Q: What is the starting design, and how does it sit on its target?

A: It is a nanobody against a DUF2513 domain-containing protein from Bacillus. All structures and binding effects described here are predictions, not measurements.

Target: MELKHDCIRDLLLALEKNLGLYRALKKSEILEMESLKKYSLEDIVYTISKLKEAGYIKAKFYLGGEFLVSEITYDGHQFLDNVRDPEVWAMTKTSASKVGGASLNILKEIALTYVKQKLGLS

Starting nanobody: EVQLVESGGGVVQPGGSLRLSCAASGSTDNTSVMAWYRQAPGKQRELVALIFPSGNTDSADSVKGRFTISRVNAKDTVYLQMNSLRPEDTALYYCYMRKYYDDYSVSYWGQGTLVTVSS

In silico complex, binder last:
Amino acid sequence: MELKHDCIRDLLLALEKNLGLYRALKKSEILEMESLKKYSLEDIVYTISKLKEAGYIKAKFYLGGEFLVSEITYDGHQFLDNVRDPEVWAMTKTSASKVGGASLNILKEIALTYVKQKLGLS
Amino acid sequence: EVQLVESGGGVVQPGGSLRLSCAASGSTDNTSVMAWYRQAPGKQRELVALIFPSGNTDSADSVKGRFTISRVNAKDTVYLQMNSLRPEDTALYYCYMRKYYDDYSVSYWGQGTLVTVSS
């Protein structure tokens, strides 16, 4: 199962927009989000699973295929800081595809490098 | 449309402190990067400090431990607390915002506020 780059960013952005202090998001709510309709259920579930594994979100999976996402973690917000910039994200994807991998750690390191370059942190 | 207005610049003795503020006008959603840049006469504009939407901050090595950037989430106002000021900190200080839209971003610059450190 391939981890789709744009699904990572689109999901985090959609979660940031729709999660609240007292409002988790269930499967049906996430699947109805316009920015996520271009992804299959399998892509969305896989991306949530990997974001949870990396500690970027808190989510639960239930028997019968239901899931609930309750928050983006501190580490998840820091990752999003780096990939939010569309120019940084475009460069990150290009570099990641050249190394044949799209692991969250690889994306994080590449994105951080481009963020520093763009904003003038040497 | 966003407009950035800086304030708090002035003349201060070496070792002194100043607090710069920058107020953003217009509708914002707290998903922007905000930063301070500075430009001394005859030099290139350089990043001083930045704050991400997450609240994570970073700063130039030359000001680490002396300058602190902070943000008031409710008003999209950013501050730069400058302590232990040195003559080399003398510059025009600019507020900067990078606002993100779905597929593009826009950069906004303030007009600048002058900080002069001299005895």

Numbering runs sequentially along each chain, not by an antibody scheme. The nanobody's L47, L50 and F52 cover a hydrophobic patch formed by target V115, L119 and L121, while its Y37 hydrogen-bonds to the backbone of target L119. In CDR2, S54 hydrogen-bonds to target D81. In CDR3, R98 forms salt bridges with target D85 and E87. This design is the initial template, the best so far, against which a mutant is judged.

Q: The first mutant changes the nanobody's CDR3 with Y100->I, Y104->F and S105->G. Y100 rests against target R84 and D85, Y104 grazes target P86, and S105 grazes target D85 and P86. What happens?

A: Computed binding goes down, and the nanobody docks differently. I100 lies against target I110, T113 and Y114, with a backbone hydrogen bond to Y114, while F104 and G105 make no lasting contact. Removing three hydroxyls may make the loop less suited to its original polar site.

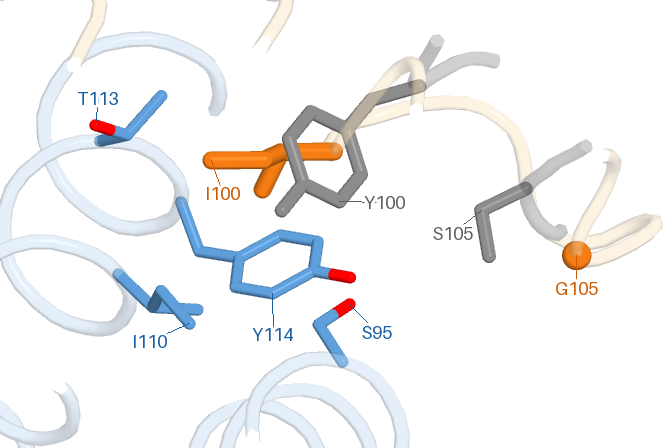
Y100->I and S105->G, superimposed near target I110, T113 and Y114, with old side chains gray, new ones orange and target residues blue. In every panel, a dashed line is a polar contact in that particular model; the text follows the consensus of the predictions, so the two can differ.

Q: What about Y100->S alone, replacing the ring that lies against target R84 and D85?

A: Computed binding drops, and no reliable pose emerges. The ring may help seat CDR3 in this template, though that need not hold for a different loop sequence.

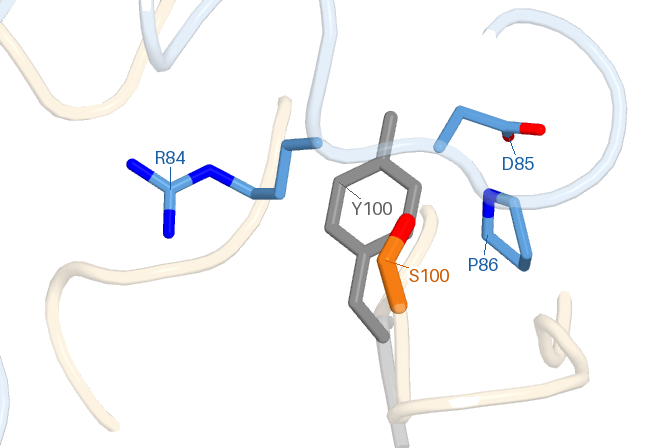
Y100->S beside target R84, D85 and P86.

Q: In CDR1, T31 only brushes target E16 and R84. What does T31->G do?

A: Computed binding holds about level. G31 still brushes target R84, so the threonine side chain probably contributes little. The template keeps T31.

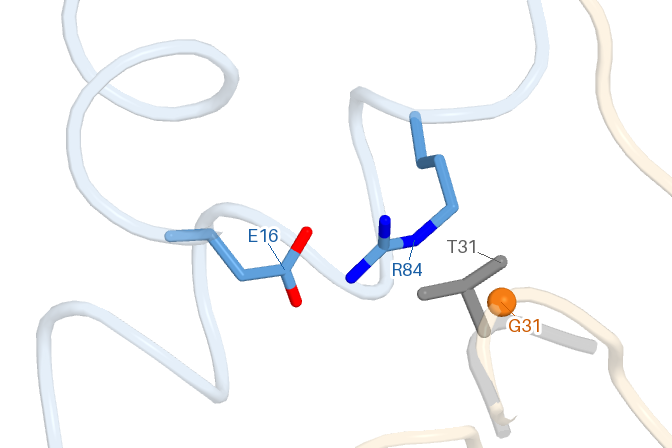
T31->G with target E16 and R84.

Q: Take Y96->H, R98->L and Y100->D in CDR3. Y96 skims target L119, R98 pairs with target D85 and E87 and lies against K118, and Y100 leans on target R84 and D85. How does that fare?

A: Computed binding goes down sharply, with no dependable pose. Losing a positive charge and adding a negative one beside an acidic patch is a plausible cause, but the three changes cannot be separated.

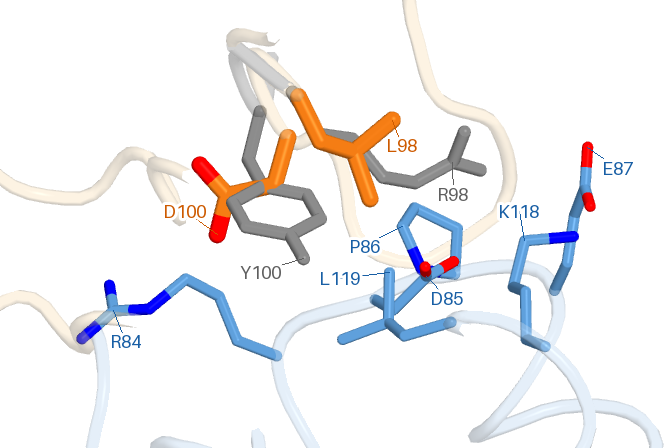
R98->L and Y100->D, overlaid near target R84, D85, E87 and K118.

Q: S107, also in CDR3, has no stable contact with the target. What comes of S107->D?

A: Computed binding goes up, and this mutant becomes the template. D107 makes no stable contact either, but the nanobody's Y100 gains a hydrogen bond to target D85, and its D102 gains a salt bridge with target K17. The effect seems indirect, perhaps through how the loop settles.

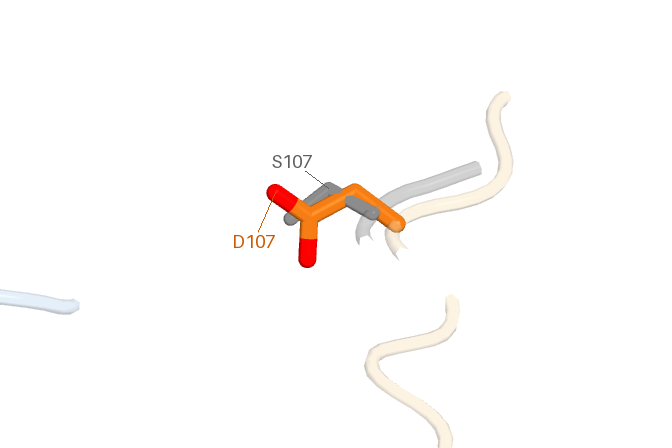
S107->D, with no target residue near enough to be drawn.

Q: Next come N56->T in CDR2 with Y100->W and D103->V in CDR3. N56 lightly touches target Q78 and D81, Y100 lies against target R84 and D85 and hydrogen-bonds to the latter, and D103 grazes target P86. What is the result?

A: Computed binding falls. Yet T56 hydrogen-bonds to target Q78, W100 keeps the tyrosine's contacts, and V103 still grazes target P86. The contacts do not explain the decline.

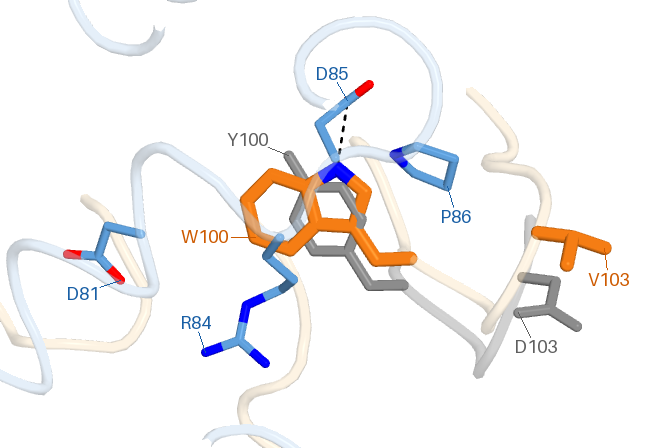
Y100->W and D103->V near target D81, R84, D85 and P86.

Q: S54 sits against target H77 and hydrogen-bonds to target D81 through both backbone and side chain. How is S54->T received?

A: Computed binding goes down steeply, and the model finds no convincing pose. Threonine keeps the hydroxyl but adds a methyl branch. The likely reading is that this spot is too snug for extra bulk, which would disturb the bonds to target D81.

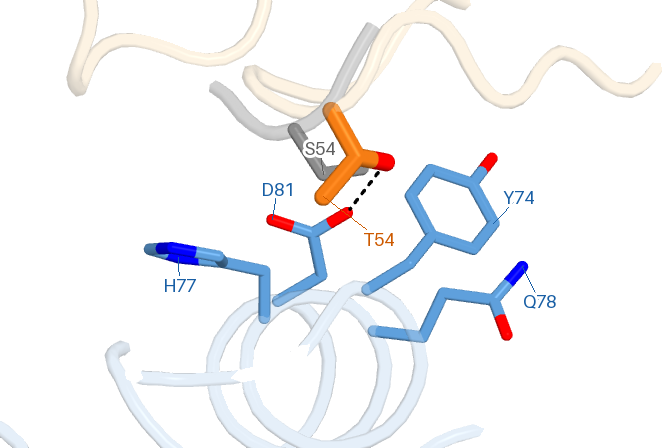
S54->T among target Y74, H77, Q78 and D81.

Q: And N56->S, where the asparagine just reaches target Q78 and D81?

A: There is little change in computed binding. S56 hydrogen-bonds to target Q78, as threonine does, but this polar contact at the rim apparently adds little. N56 stays.

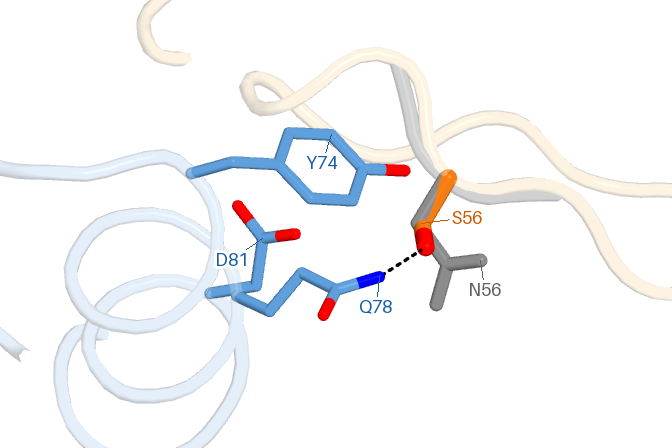
N56->S with target Y74, Q78 and D81.

Q: D103 makes only glancing contact with target P86. What does D103->S bring?

A: Computed binding stays about the same, and the template is unchanged. S103 grazes the same proline. The nanobody's Y100 loses its hydrogen bond to target D85, and its D102 loses the salt bridge with target K17, which suggests neither bond is essential.

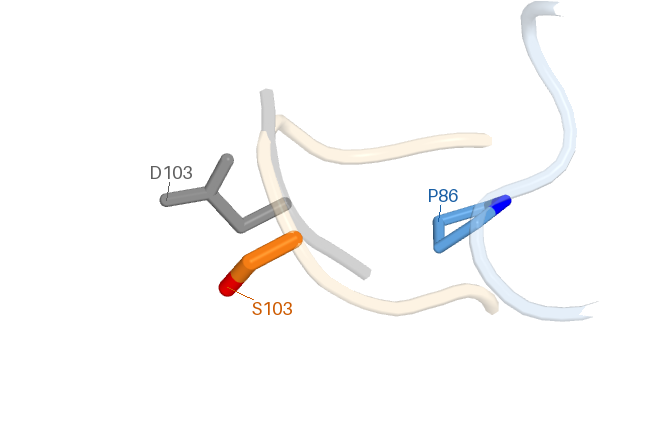
D103->S next to target P86.

Q: Consider D58->V in CDR2, with Y96->M and R98->Y. D58 rests on target L121, Y96 skims target L119, and R98 bridges to target D85 and E87, close to the positive K118. How does this mutant do?

A: Computed binding goes far down, leaving no trustworthy pose. Tyrosine cannot supply arginine's charge, so the missing salt bridges are again a suspect, although the other changes may share the blame.

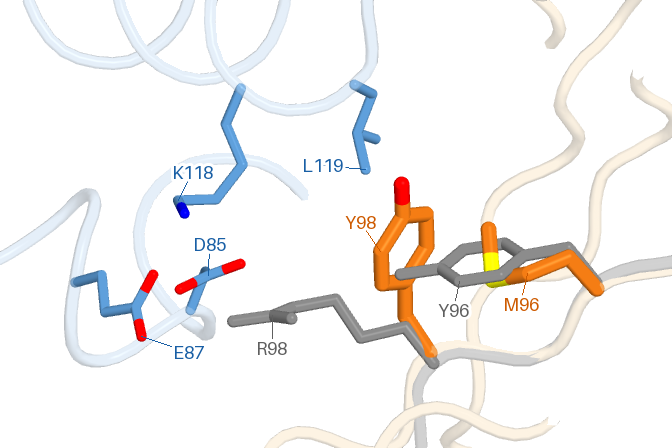
R98->Y and Y96->M, overlaid near target D85, E87, K118 and L119.

Q: What about P53->K in CDR2, with D102->S and D103->S? In this template P53 brushes target D81 and R84, D102 pairs with target K17, and D103 grazes target P86.

A: Computed binding rises, making this the new template. K53 lies along target R84 despite their like charges, and both serines graze target P86. Elsewhere on the nanobody, S32 now meets target R84, N56 hydrogen-bonds to target D81, and S105 hydrogen-bonds to target D85, while Y100 loses its hold on that residue.

A more positive nanobody may suit the target's D81, D85 and E87. D103->S alone makes little difference, so the other changes probably matter, but neither is isolated.

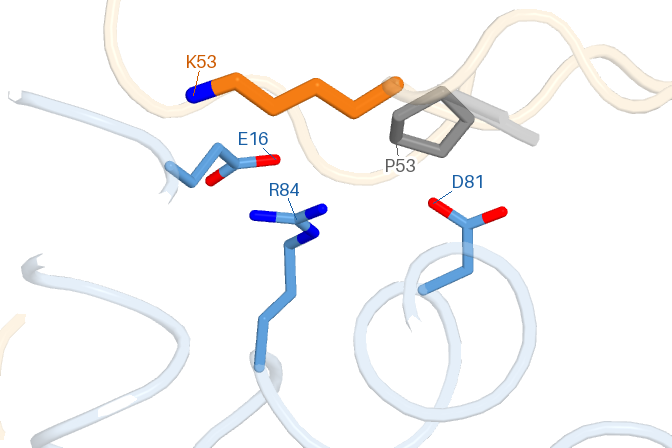
P53->K near target E16, D81 and R84.

Q: Now CDR2 takes F52->M, S54->L and N56->P. F52 nestles against target D81, V115 and L119, S54 adjoins target H77, and both S54 and N56 hydrogen-bond to target D81. What follows?

A: A large drop in computed binding, with no settled pose. The mutant removes an aromatic ring and the side chains that bond to target D81. Given the threonine result, crowding by L54 could be enough, but it is not tested alone.

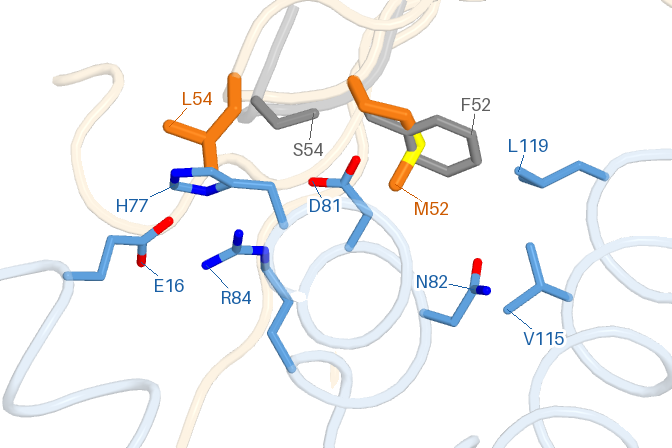
S54->L and F52->M, overlaid near target H77, D81, V115 and L119.

Q: With N56 now hydrogen-bonded to target D81, what does N56->S do?

A: Computed binding hardly moves. S56 bonds to target Q78 instead, so one polar partner seems about as useful as the other. The template retains N56.

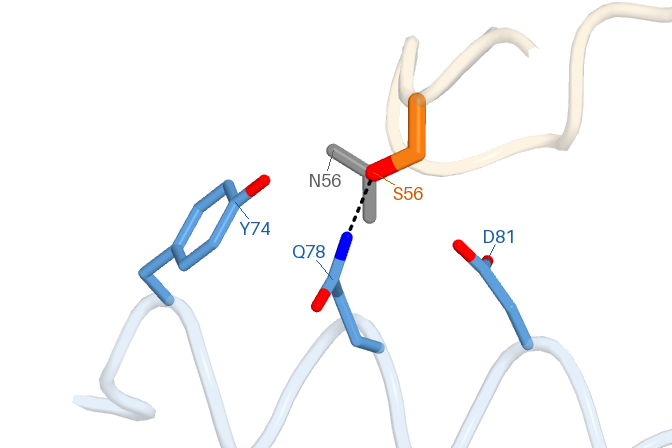
N56->S beside target Y74, Q78 and D81.

Q: Y100 currently lies against target R84 and P86. How does Y100->A fare?

A: Computed binding is essentially unchanged, and Y100 stays. A100 only skims target R84, D85 and P86. The nanobody's K53 gains a salt bridge with target E16, and its S102 a backbone hydrogen bond to target R9. Meanwhile its Y96 loses contact with target L119, and its S105 loses hydrogen bonds to target D85 and E87. These shifts may offset each other. Unlike serine in the starting design, a small residue is tolerated here, perhaps because the surrounding loops differ.

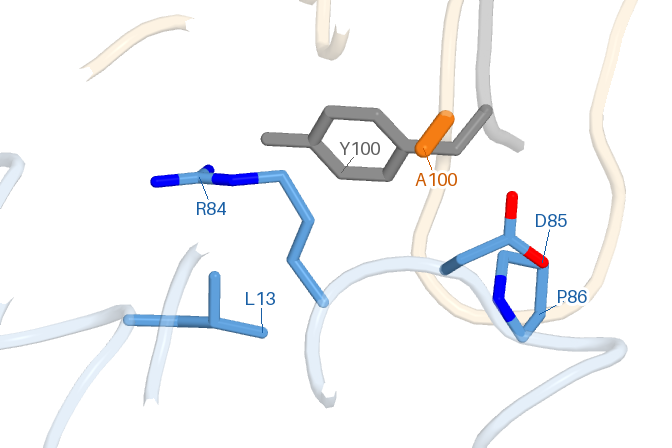
Y100->A with target L13, R84, D85 and P86.

Q: What of S32->A in CDR1, with S103->T and S105->Y? S32 touches target R84, S103 grazes target P86, and S105 hydrogen-bonds to target D85 and, through a backbone bond, to E87.

A: Computed binding goes down heavily, and no pose is predicted with confidence. A bulky tyrosine may not fit where S105 approaches the acidic residues, though the other changes could contribute.

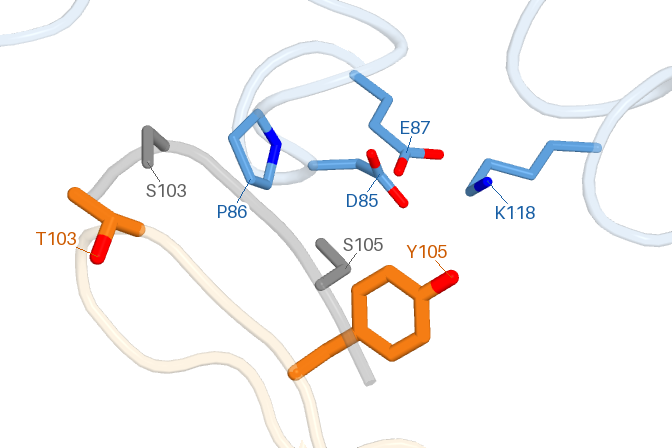
S105->Y and S103->T near target D85, P86, E87 and K118.

Q: Which design comes out best?

A: The template carrying P53->K, D102->S, D103->S and S107->D. Its computed binding is far above the starting design's, and its interface is predicted with moderate confidence.

Final nanobody: EVQLVESGGGVVQPGGSLRLSCAASGSTDNTSVMAWYRQAPGKQRELVALIFKSGNTDSADSVKGRFTISRVNAKDTVYLQMNSLRPEDTALYYCYMRKYYSSYSVDYWGQGTLVTVSS

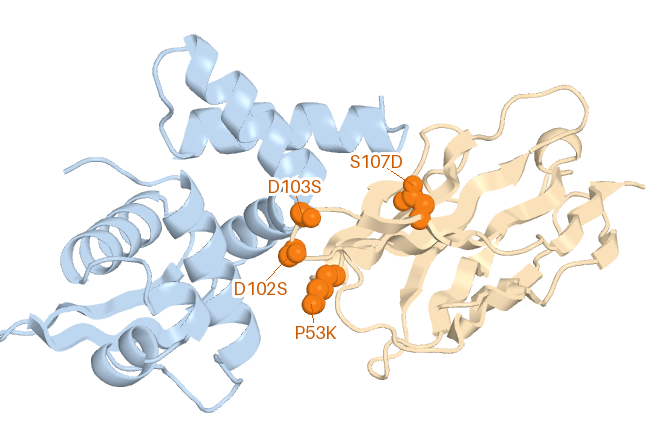
The whole final complex, with the target pale blue, the nanobody pale orange and side chains that differ from the start as orange spheres.

Q: What does this target want from a binder?

A: The predictions favor hydrophobic cover over target V115, L119 and L121, supplied by the nanobody's L47, L50 and F52, with its Y37 bonding to the target backbone. That rests mainly on the modelled contacts, since none of these is changed alone.

At target D81, they favor small hydrogen-bonding side chains: serine at nanobody position 54, and asparagine or serine at 56. At target D85 and E87, they favor the nanobody's positive R98 and small, polar S105, though both are changed only in groups. They also favor D107, and K53 together with serines at 102 and 103. Nanobody position 31 accepts glycine, and position 100 accepts alanine in the final template.

The things to avoid are extra bulk at nanobody position 54, even a methyl group, and combinations that remove R98 or put a large ring at 105.